# Side-chain preferences of a nanobody modelled against peptide deformylase

The target is peptide deformylase from Eubacteriales: MVRPIVKDKFLLSQKSAPADKNDLQTAQDMVETIAAHAEECVGMAANMIGVLKRIIVFQDLNRYIVMINPVIKWASPETYETNEGCLCHEGAKNVTRHEEIDVEFLDMRMKKCRVKYSGITAEIIQHEMDHLEGILI

The starting binder is a 116-residue nanobody: QVQLVESGGGLVQPGGRLRLSCAASGFDFSTAYMQWYRQSPGTERELVAAIAPRNGKTDYGDSVKGRFTISRDNAKTTVYLEMNSLKPEDTATYYCSAIGGTKLYWGRGTQVTVSS

Computed backbone of the complex, before any changes:
Amino acid sequence: MVRPIVKDKFLLSQKSAPADKNDLQTAQDMVETIAAHAEECVGMAANMIGVLKRIIVFQDLNRYIVMINPVIKWASPETYETNEGCLCHEGAKNVTRHEEIDVEFLDMRMKKCRVKYSGITAEIIQHEMDHLEGILI
Amino acid sequence: QVQLVESGGGLVQPGGRLRLSCAASGFDFSTAYMQWYRQSPGTERELVAAIAPRNGKTDYGDSVKGRFTISRDNAKTTVYLEMNSLKPEDTATYYCSAIGGTKLYWGRGTQVTVSS
């Protein structure tokens, strides 16, 4: 189901709780919701649809990837400054990002995955993981 | 407000060349991932080329690899697409796109027509 985008800063500033298999419908709703916003958005955290669970979805090439309970296990010492915007608030903010990250997560089958990311995809993942911590970016 | 304005499209014969430009404003160009997409009527938009802001790393769609070159000029806040050895199947509207964080921006497009 396509869900409304939340803009309430109080809700968005709260930390998200671990997800489990009972949250898979939320993950599916996130996939449908990001697809409905495909012209303007390439990544989303569950708090953006009003659910404080540790789920992110993002576009990688021509498909959407869901990460449940993502954890950065390693991040490169190389970092950079960038300027990032998001659907859930106006404007953009300066942030520091790692060039590469190694991420452990569960997929939609609740199977453990570990993948290394760099470039725009790594930046998107780090952005969405900040939302899981209640960071307004 | 963000603006992406494409130019340089037109009619060209097969085997010809064109250079597209995209003038950008309203965001931090120096940190943005810049892209070119194209779309023919009745088809989905497809990625043509992308260029990273920091290391200049490029990526290309398979159908244009070796023929098209993306570049950027941060001082002019402009991204380019150099199109060589043009084919009728390259006929499409070409769109400039920018990614800042997870927000995606699009230009209005410029028409490229390859026909004898």
């Amino acid at each position: 189901m396509v869900r409304p985008i939340v803009k309430d800063k109080f809700l968005l500033s709260q930390k998200s709780a671990p997800a489990d298999k009972n949250d898979l419908q939320t993950a599916q709703d996130m996939v449908e919701t990001i697809a409905a916003h495909a012209e303007e958005c390439v990544g989303m955290a569950a708090n953006m649809i009003g659910v404080l669970k540790r789920i992110i979805v993002f576009q990688d090439l021509n498909r959407y990837i869901v990460m449940i309970n993502p954890v950065i296990k390693w991040a490169s010492p190389e970092t950079y400054e960038t300027n990032e915007g998001c659907l859930c608030h106006e404007g953009a903010k300066n942030v520091t990002r790692h060039e590469e990250i190694d991420v452990e997560f569960l997929d939609m089958r609740m199977k453990k995955c570990r993948v290394k990311y760099s470039g725009i995809t790594a930046e998107i993942i780090q952005h969405e993981m900040d939302h899981l911590e209640g960071i307004l970016i | 407000q963000v603006q992406l304005v494409e130019s340089g499209g037109g009619l060209v014969q097969p085997g010809g060349r064109l250079r597209l430009s995209c003038a950008a404003s309203g965001f931090d160009f120096s940190t943005a991932y810049m892209q070119w997409y194209r779309q023919s009527p009745g088809t989905e938009r497809e990625l043509v080329a992308a260029i990273a802001p920091r290391n200049g790393k490029t990526d290309y769609g398979d159908s244009v690899k070796g023929r098209f070159t993306i570049s950027r000029d941060n001082a002019k806040t402009t991204v380019y697409l150099e199109m060589n050895s043009l084919k009728p199947e390259d006929t499409a509207t070409y769109y400039c796109s920018a990614i800042g964080g997870t927000k995606l921006y699009w230009g209005r497009g410029t028409q490229v027509t390859v026909s004898s």

The site is bordered by target loops at Ala38–Val42 and Gly85–Leu87, a strand at Tyr80–Glu84, and a helix bearing Ile120, Glu123, Ile124, His127 and Glu128. The binder's CDR3 lies between the loops, hydrogen-bonding to their backbones, while CDR1 and CDR2 meet the strand. Numbering is sequential along each chain, without antibody conventions.

All structures here are computed, so every effect on binding is a prediction rather than a measurement. Each step changes the binder and is compared with the parent sequence, the best design so far.

## CDR3 and the flanking loops

If the binder takes on Gly100→Gln and Lys103→Met, its engagement with the target will likely be greatly enhanced. Gln100 keeps the backbone hydrogen bond to target Gly85, adds one to Asn83 and packs against Glu84. Lys103 lay against target Cys86, whereas Met103 spans Gly85, Cys86 and Leu87, a largely nonpolar patch that plausibly suits an uncharged chain. Either change may be responsible, and both enter the parent sequence.

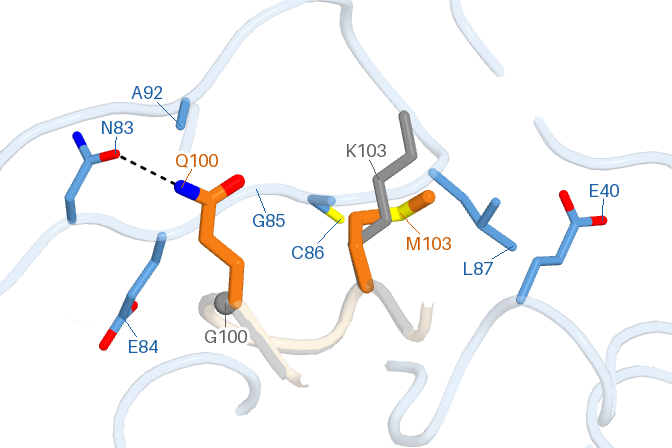
Lys103→Met and Gly100→Gln near target Asn83–Leu87, with old side chains gray, new ones orange and target residues blue. Here and below, any dashes link polar atoms that lie close in one sampled model; the text counts only contacts that most of the models share.

With Thr31→Arg, Tyr33→Phe and Leu104→Glu, predicted binding is much weaker than the parent's. Arg31 adds hydrogen bonds to target Thr82 and Asn94, and Phe33 adds Gly119 to its contact with Ile120. Glu104, however, loses leucine's packing on target Glu39 and brings a negative charge beside Glu40, where repulsion is a likely cost.

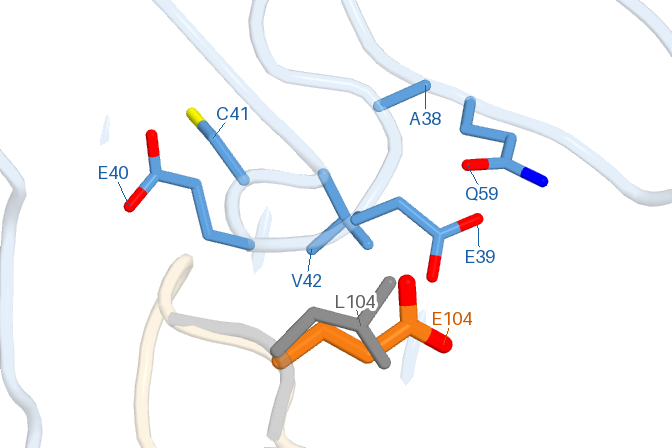
Leu104→Glu beside target Ala38–Val42 and Gln59.

Thr102→Ser with Leu104→Arg is predicted to be unfavorable for binding. Ser102 retains the backbone bonds to target Val42 and Gly85 but no longer packs against His127. Arg104 trades contact with target Glu39 for a hydrogen bond to Gln59, forming no salt bridge despite its acidic neighbors. Either loss could matter.

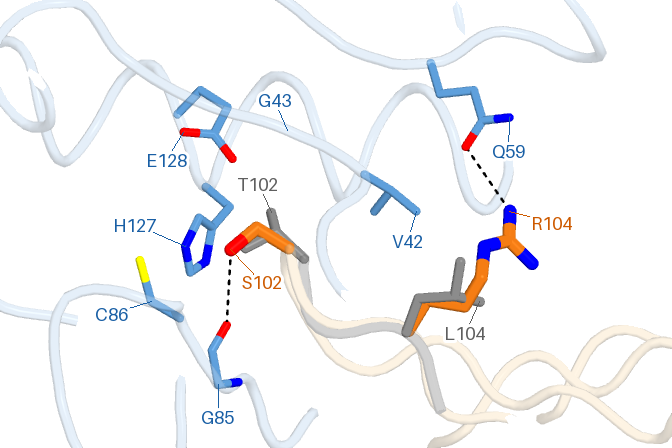
Thr102→Ser and Leu104→Arg with target Val42, Gln59, Gly85 and His127.

Introducing Tyr33→Phe, Gly101→Glu and Leu104→Phe will likely impair engagement severely. No reliable binding mode emerges, so the cause is uncertain. Gly101 only grazes a stretch of target that includes Glu84 and Glu123, and another carboxylate may be poorly tolerated there.

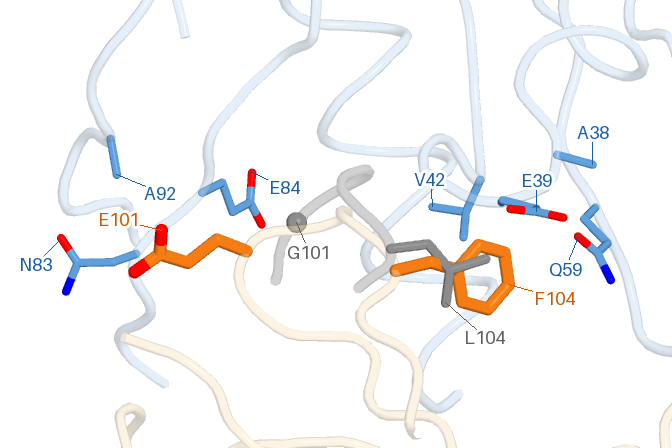
Leu104→Phe and Gly101→Glu with target Glu39, Val42, Asn83 and Glu84.

## The helix face and the adjoining strand

For Tyr33→Arg, Ile99→Phe and Met103→Ile, the prediction is greatly weakened binding, with no trustworthy placement of the nanobody. In the parent, Tyr33 and Ile99 both rest on target Ile120, while Met103 lies along Gly85–Leu87. Added charge, bulk or branching could each disturb these nonpolar contacts.

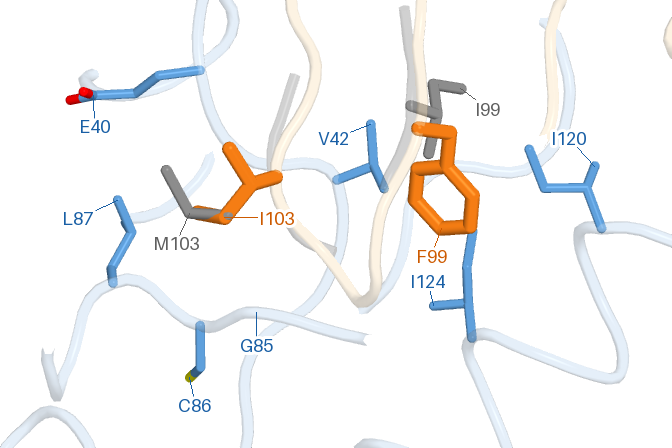
Met103→Ile and Ile99→Phe with target Gly85–Leu87, Ile120 and Ile124.

Thr31→Arg, Arg54→Tyr and Gly101→Leu are together predicted to be strongly unfavorable. The changes alter the residues that pack on target Thr82, Asn83 and Tyr80, and put a long side chain where there was none. The modelled complex is too uncertain to show which matters.

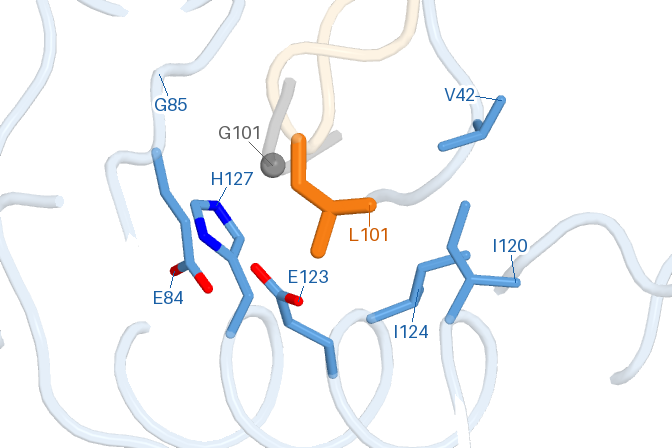
Gly101→Leu among target Glu84, Ile120, Glu123, Ile124 and His127.

A binder carrying Tyr33→Phe and Gln100→His will likely engage the target less well. Phe33 keeps target Ile120 and adds Gly119. His100 still hydrogen-bonds to target Asn83 but loses the backbone bond to Gly85, and binder Trp106 loses its bond to the backbone of Glu39. A less secure CDR3 is one possible explanation.

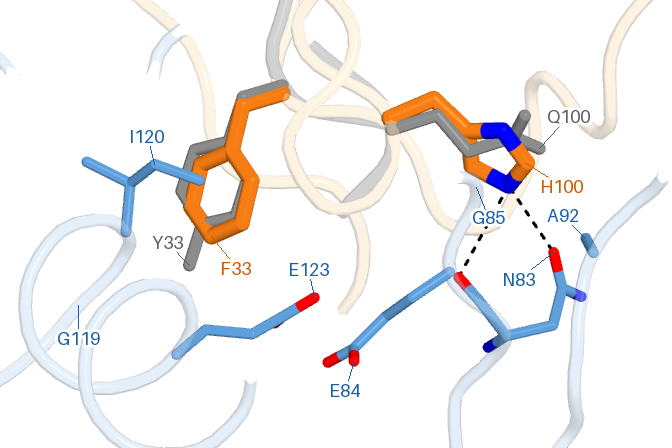
Gln100→His and Tyr33→Phe with target Asn83–Gly85, Gly119 and Ile120.

After Asp28→Tyr, Arg54→Asp and Ile99→Met, computed binding falls far below the parent's, and no dependable complex is obtained. The original residues touch target Asn83, Tyr80 and Ile120, respectively. Reversing the charge at position 54 is suspect, since the arginine forms a salt bridge with target Glu99 in the starting design.

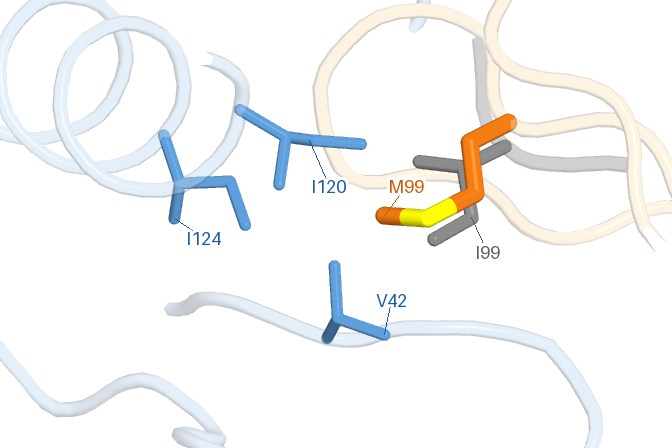
Ile99→Met with target Val42, Ile120 and Ile124.

The combination of Asp28→Glu, Gly101→Asp and Leu104→Ala is predicted to be highly unfavorable. With the binding mode unresolved, the reasons are conjectural. Alanine is probably too short to replace leucine against target Glu39, Glu40 and Val42, and Asp101 adds negative charge to acidic surroundings.

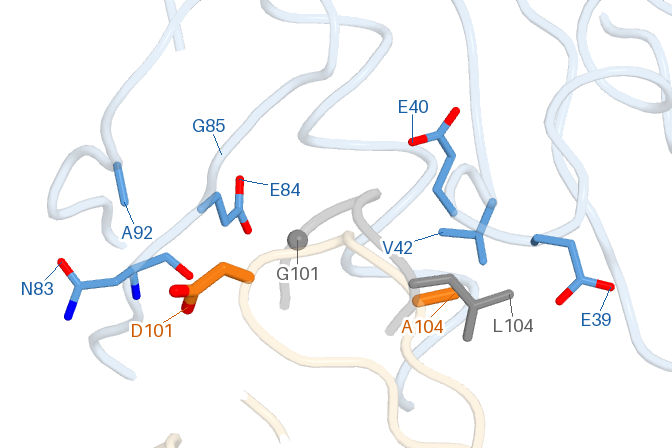
Leu104→Ala and Gly101→Asp with target Glu39, Glu40, Val42 and Glu84.

If the binder takes on Asp28→Gln and Thr31→Val, its engagement will likely be preserved. Val31 packs on target Thr82 and Asn83 as the similarly shaped threonine did, suggesting that the hydroxyl is dispensable. Gln28 merely brushes target Asn83 and Asn94, where aspartate packed on Asn83. Neither change is carried forward.

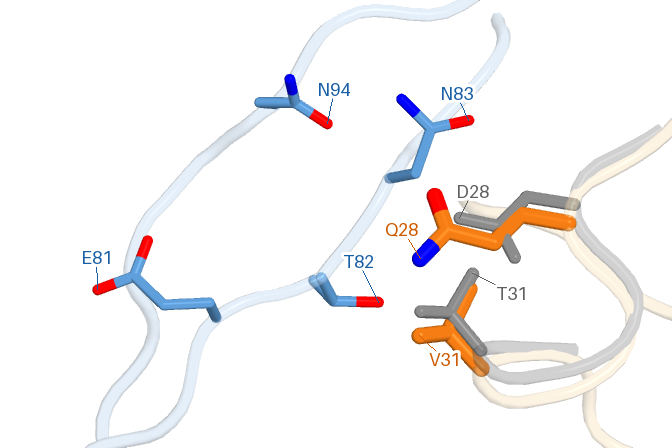
Thr31→Val and Asp28→Gln beside target Glu81–Asn83 and Asn94.

## The CDR3 tip and its surroundings

With Tyr33→Arg, Arg54→Glu and Thr102→Val, predicted binding is sharply reduced, and the model finds no convincing arrangement. Valine lacks the hydroxyl with which Thr102 can bond to the backbone of target Gly85. The charges introduced near target Ile120 and Tyr80 are equally plausible causes.

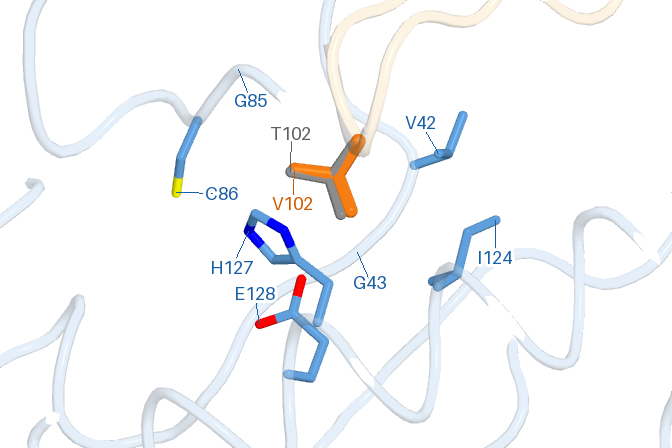
Thr102→Val with target Val42, Gly43, Gly85, His127 and Glu128.

Asp28→Tyr, Tyr33→Ala and Thr102→Leu are predicted to be very unfavorable as a set. The binder shifts, leaving Tyr28 without a lasting contact, although Ala33 still touches target Ile120. Leu102 packs on target Glu84, Glu123, Ile124 and His127 but forfeits its backbone bonds to Val42 and Gly85, and Gln100 loses Asn83. Leucine may be too large for threonine's place.

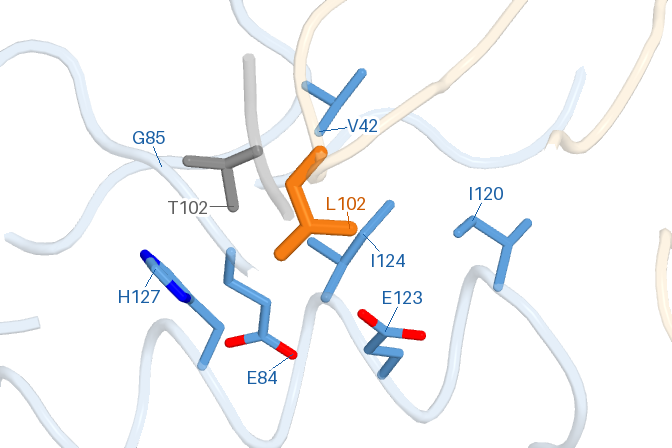
Thr102→Leu with target Val42, Glu84, Glu123, Ile124 and His127.

Adopting Gly101→Ile, Thr102→Asn and Leu104→Tyr will likely impair engagement. Ile101 packs on target Glu84 and the helix, taking over the Gly85 backbone bond from Gln100. Asn102 keeps its backbone bonds and reaches target Glu128, while Tyr104 loses Glu39. With so much gained, the contacts do not readily explain the decline.

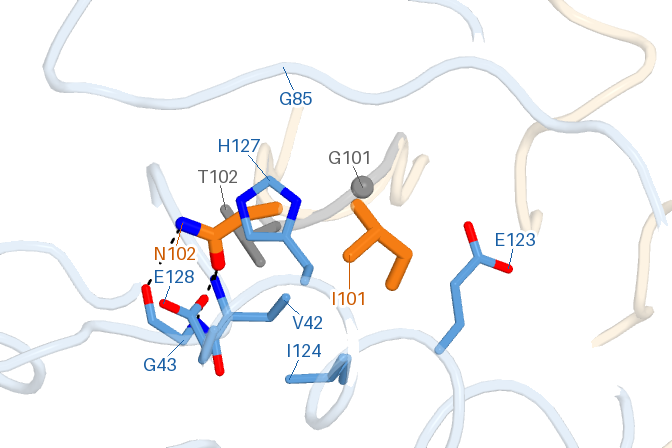
Thr102→Asn and Gly101→Ile with target Gly43, Gly85, Ile124, His127 and Glu128.

For Thr31→Tyr, Ala52→Trp and Gly101→Val, predicted binding improves on the parent's. Tyr31 keeps target Thr82 and Asn83, and Trp52 reaches Gly119, where alanine made no stable contact. Val101 packs on target Glu84, Glu123, Ile124 and His127 and takes over the Gly85 backbone bond, apparently filling space that glycine left empty. Binder Tyr33 also gains a hydrogen bond to Glu123. All three changes join the parent sequence.

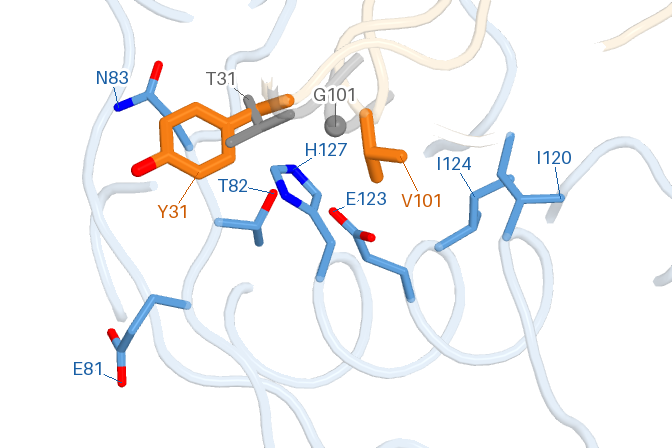
Gly101→Val and Thr31→Tyr with target Thr82, Asn83, Glu123, Ile124 and His127.

Pro53→Met, Thr58→Leu and Thr102→Ser are jointly predicted to be favorable. Positions 53 and 58 make no steady target contact before or after. Ser102 replaces packing on target His127 with hydrogen bonds to His127 and Glu128. Binder Tyr31 gains Glu81 and Trp52 gains Tyr80 and Ile120, though Tyr33 loses its bond to Glu123. Serine earlier accompanied a predicted loss, so its value may depend on its neighbors, or the CDR2 changes may help indirectly. All three are retained.

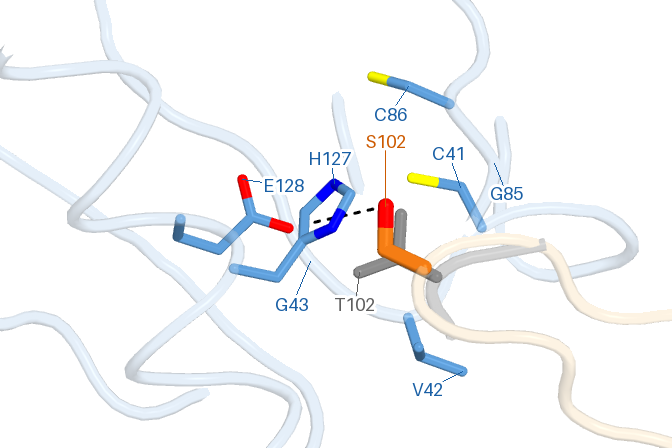
Thr102→Ser with target Val42, Gly43, Gly85, His127 and Glu128.

If the binder takes on Tyr31→Thr, Trp52→Leu and Val101→Gly, its engagement will likely be greatly impaired. Thr31 holds only target Thr82, Leu52 only Gly119, and Gly101 scarcely meets the helix. Binder Ser102 also loses its bonds to His127 and Glu128, suggesting that the larger residues help seat it. The parent sequence stands.

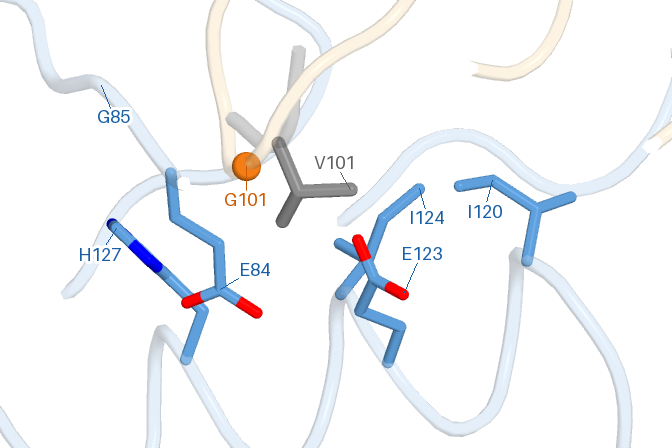
Val101→Gly with target Glu84, Gly85, Ile120, Glu123, Ile124 and His127.

## What the target favors

The best design, predicted to bind far better than the start and with a confidently modelled interface, is: QVQLVESGGGLVQPGGRLRLSCAASGFDFSYAYMQWYRQSPGTERELVAAIWMRNGKLDYGDSVKGRFTISRDNAKTTVYLEMNSLKPEDTATYYCSAIQVSMLYWGRGTQVTVSS

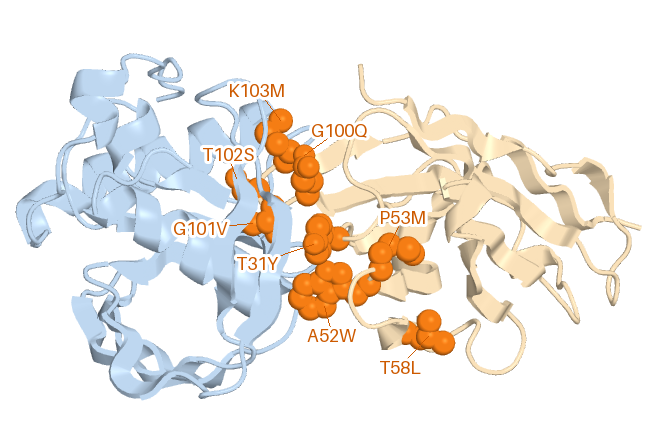
The final complex, with the target pale blue, the binder pale orange and side chains that differ from the start as orange spheres.

The predictions favor a CDR3 whose backbone bonds to target Glu40, Val42 and Gly85. Along it, they prefer Ile99 against target Val42 and Ile120, polar Gln100 toward Asn83, compact nonpolar Val101 against the helix, and a small hydroxyl-bearing residue at 102 beside His127. Flexible, uncharged Met103 covers target Cys86 and Leu87, and Leu104 lines Glu39–Val42.

Around this core, they favor aromatic residues: Tyr31 on target Glu81–Asn83, Tyr33 on Ile120, and Trp52 across Tyr80, Gly119 and Ile120. Binder Arg45 and Arg54 supply salt bridges to target Glu39 and Glu99.

The models argue against acidic residues at binder positions 54, 101 and 104, a bulky nonpolar residue at 102, and replacing Tyr33 or Leu104. Because the changes were always made in groups, these preferences are inferred from combinations, and none is established for a single residue.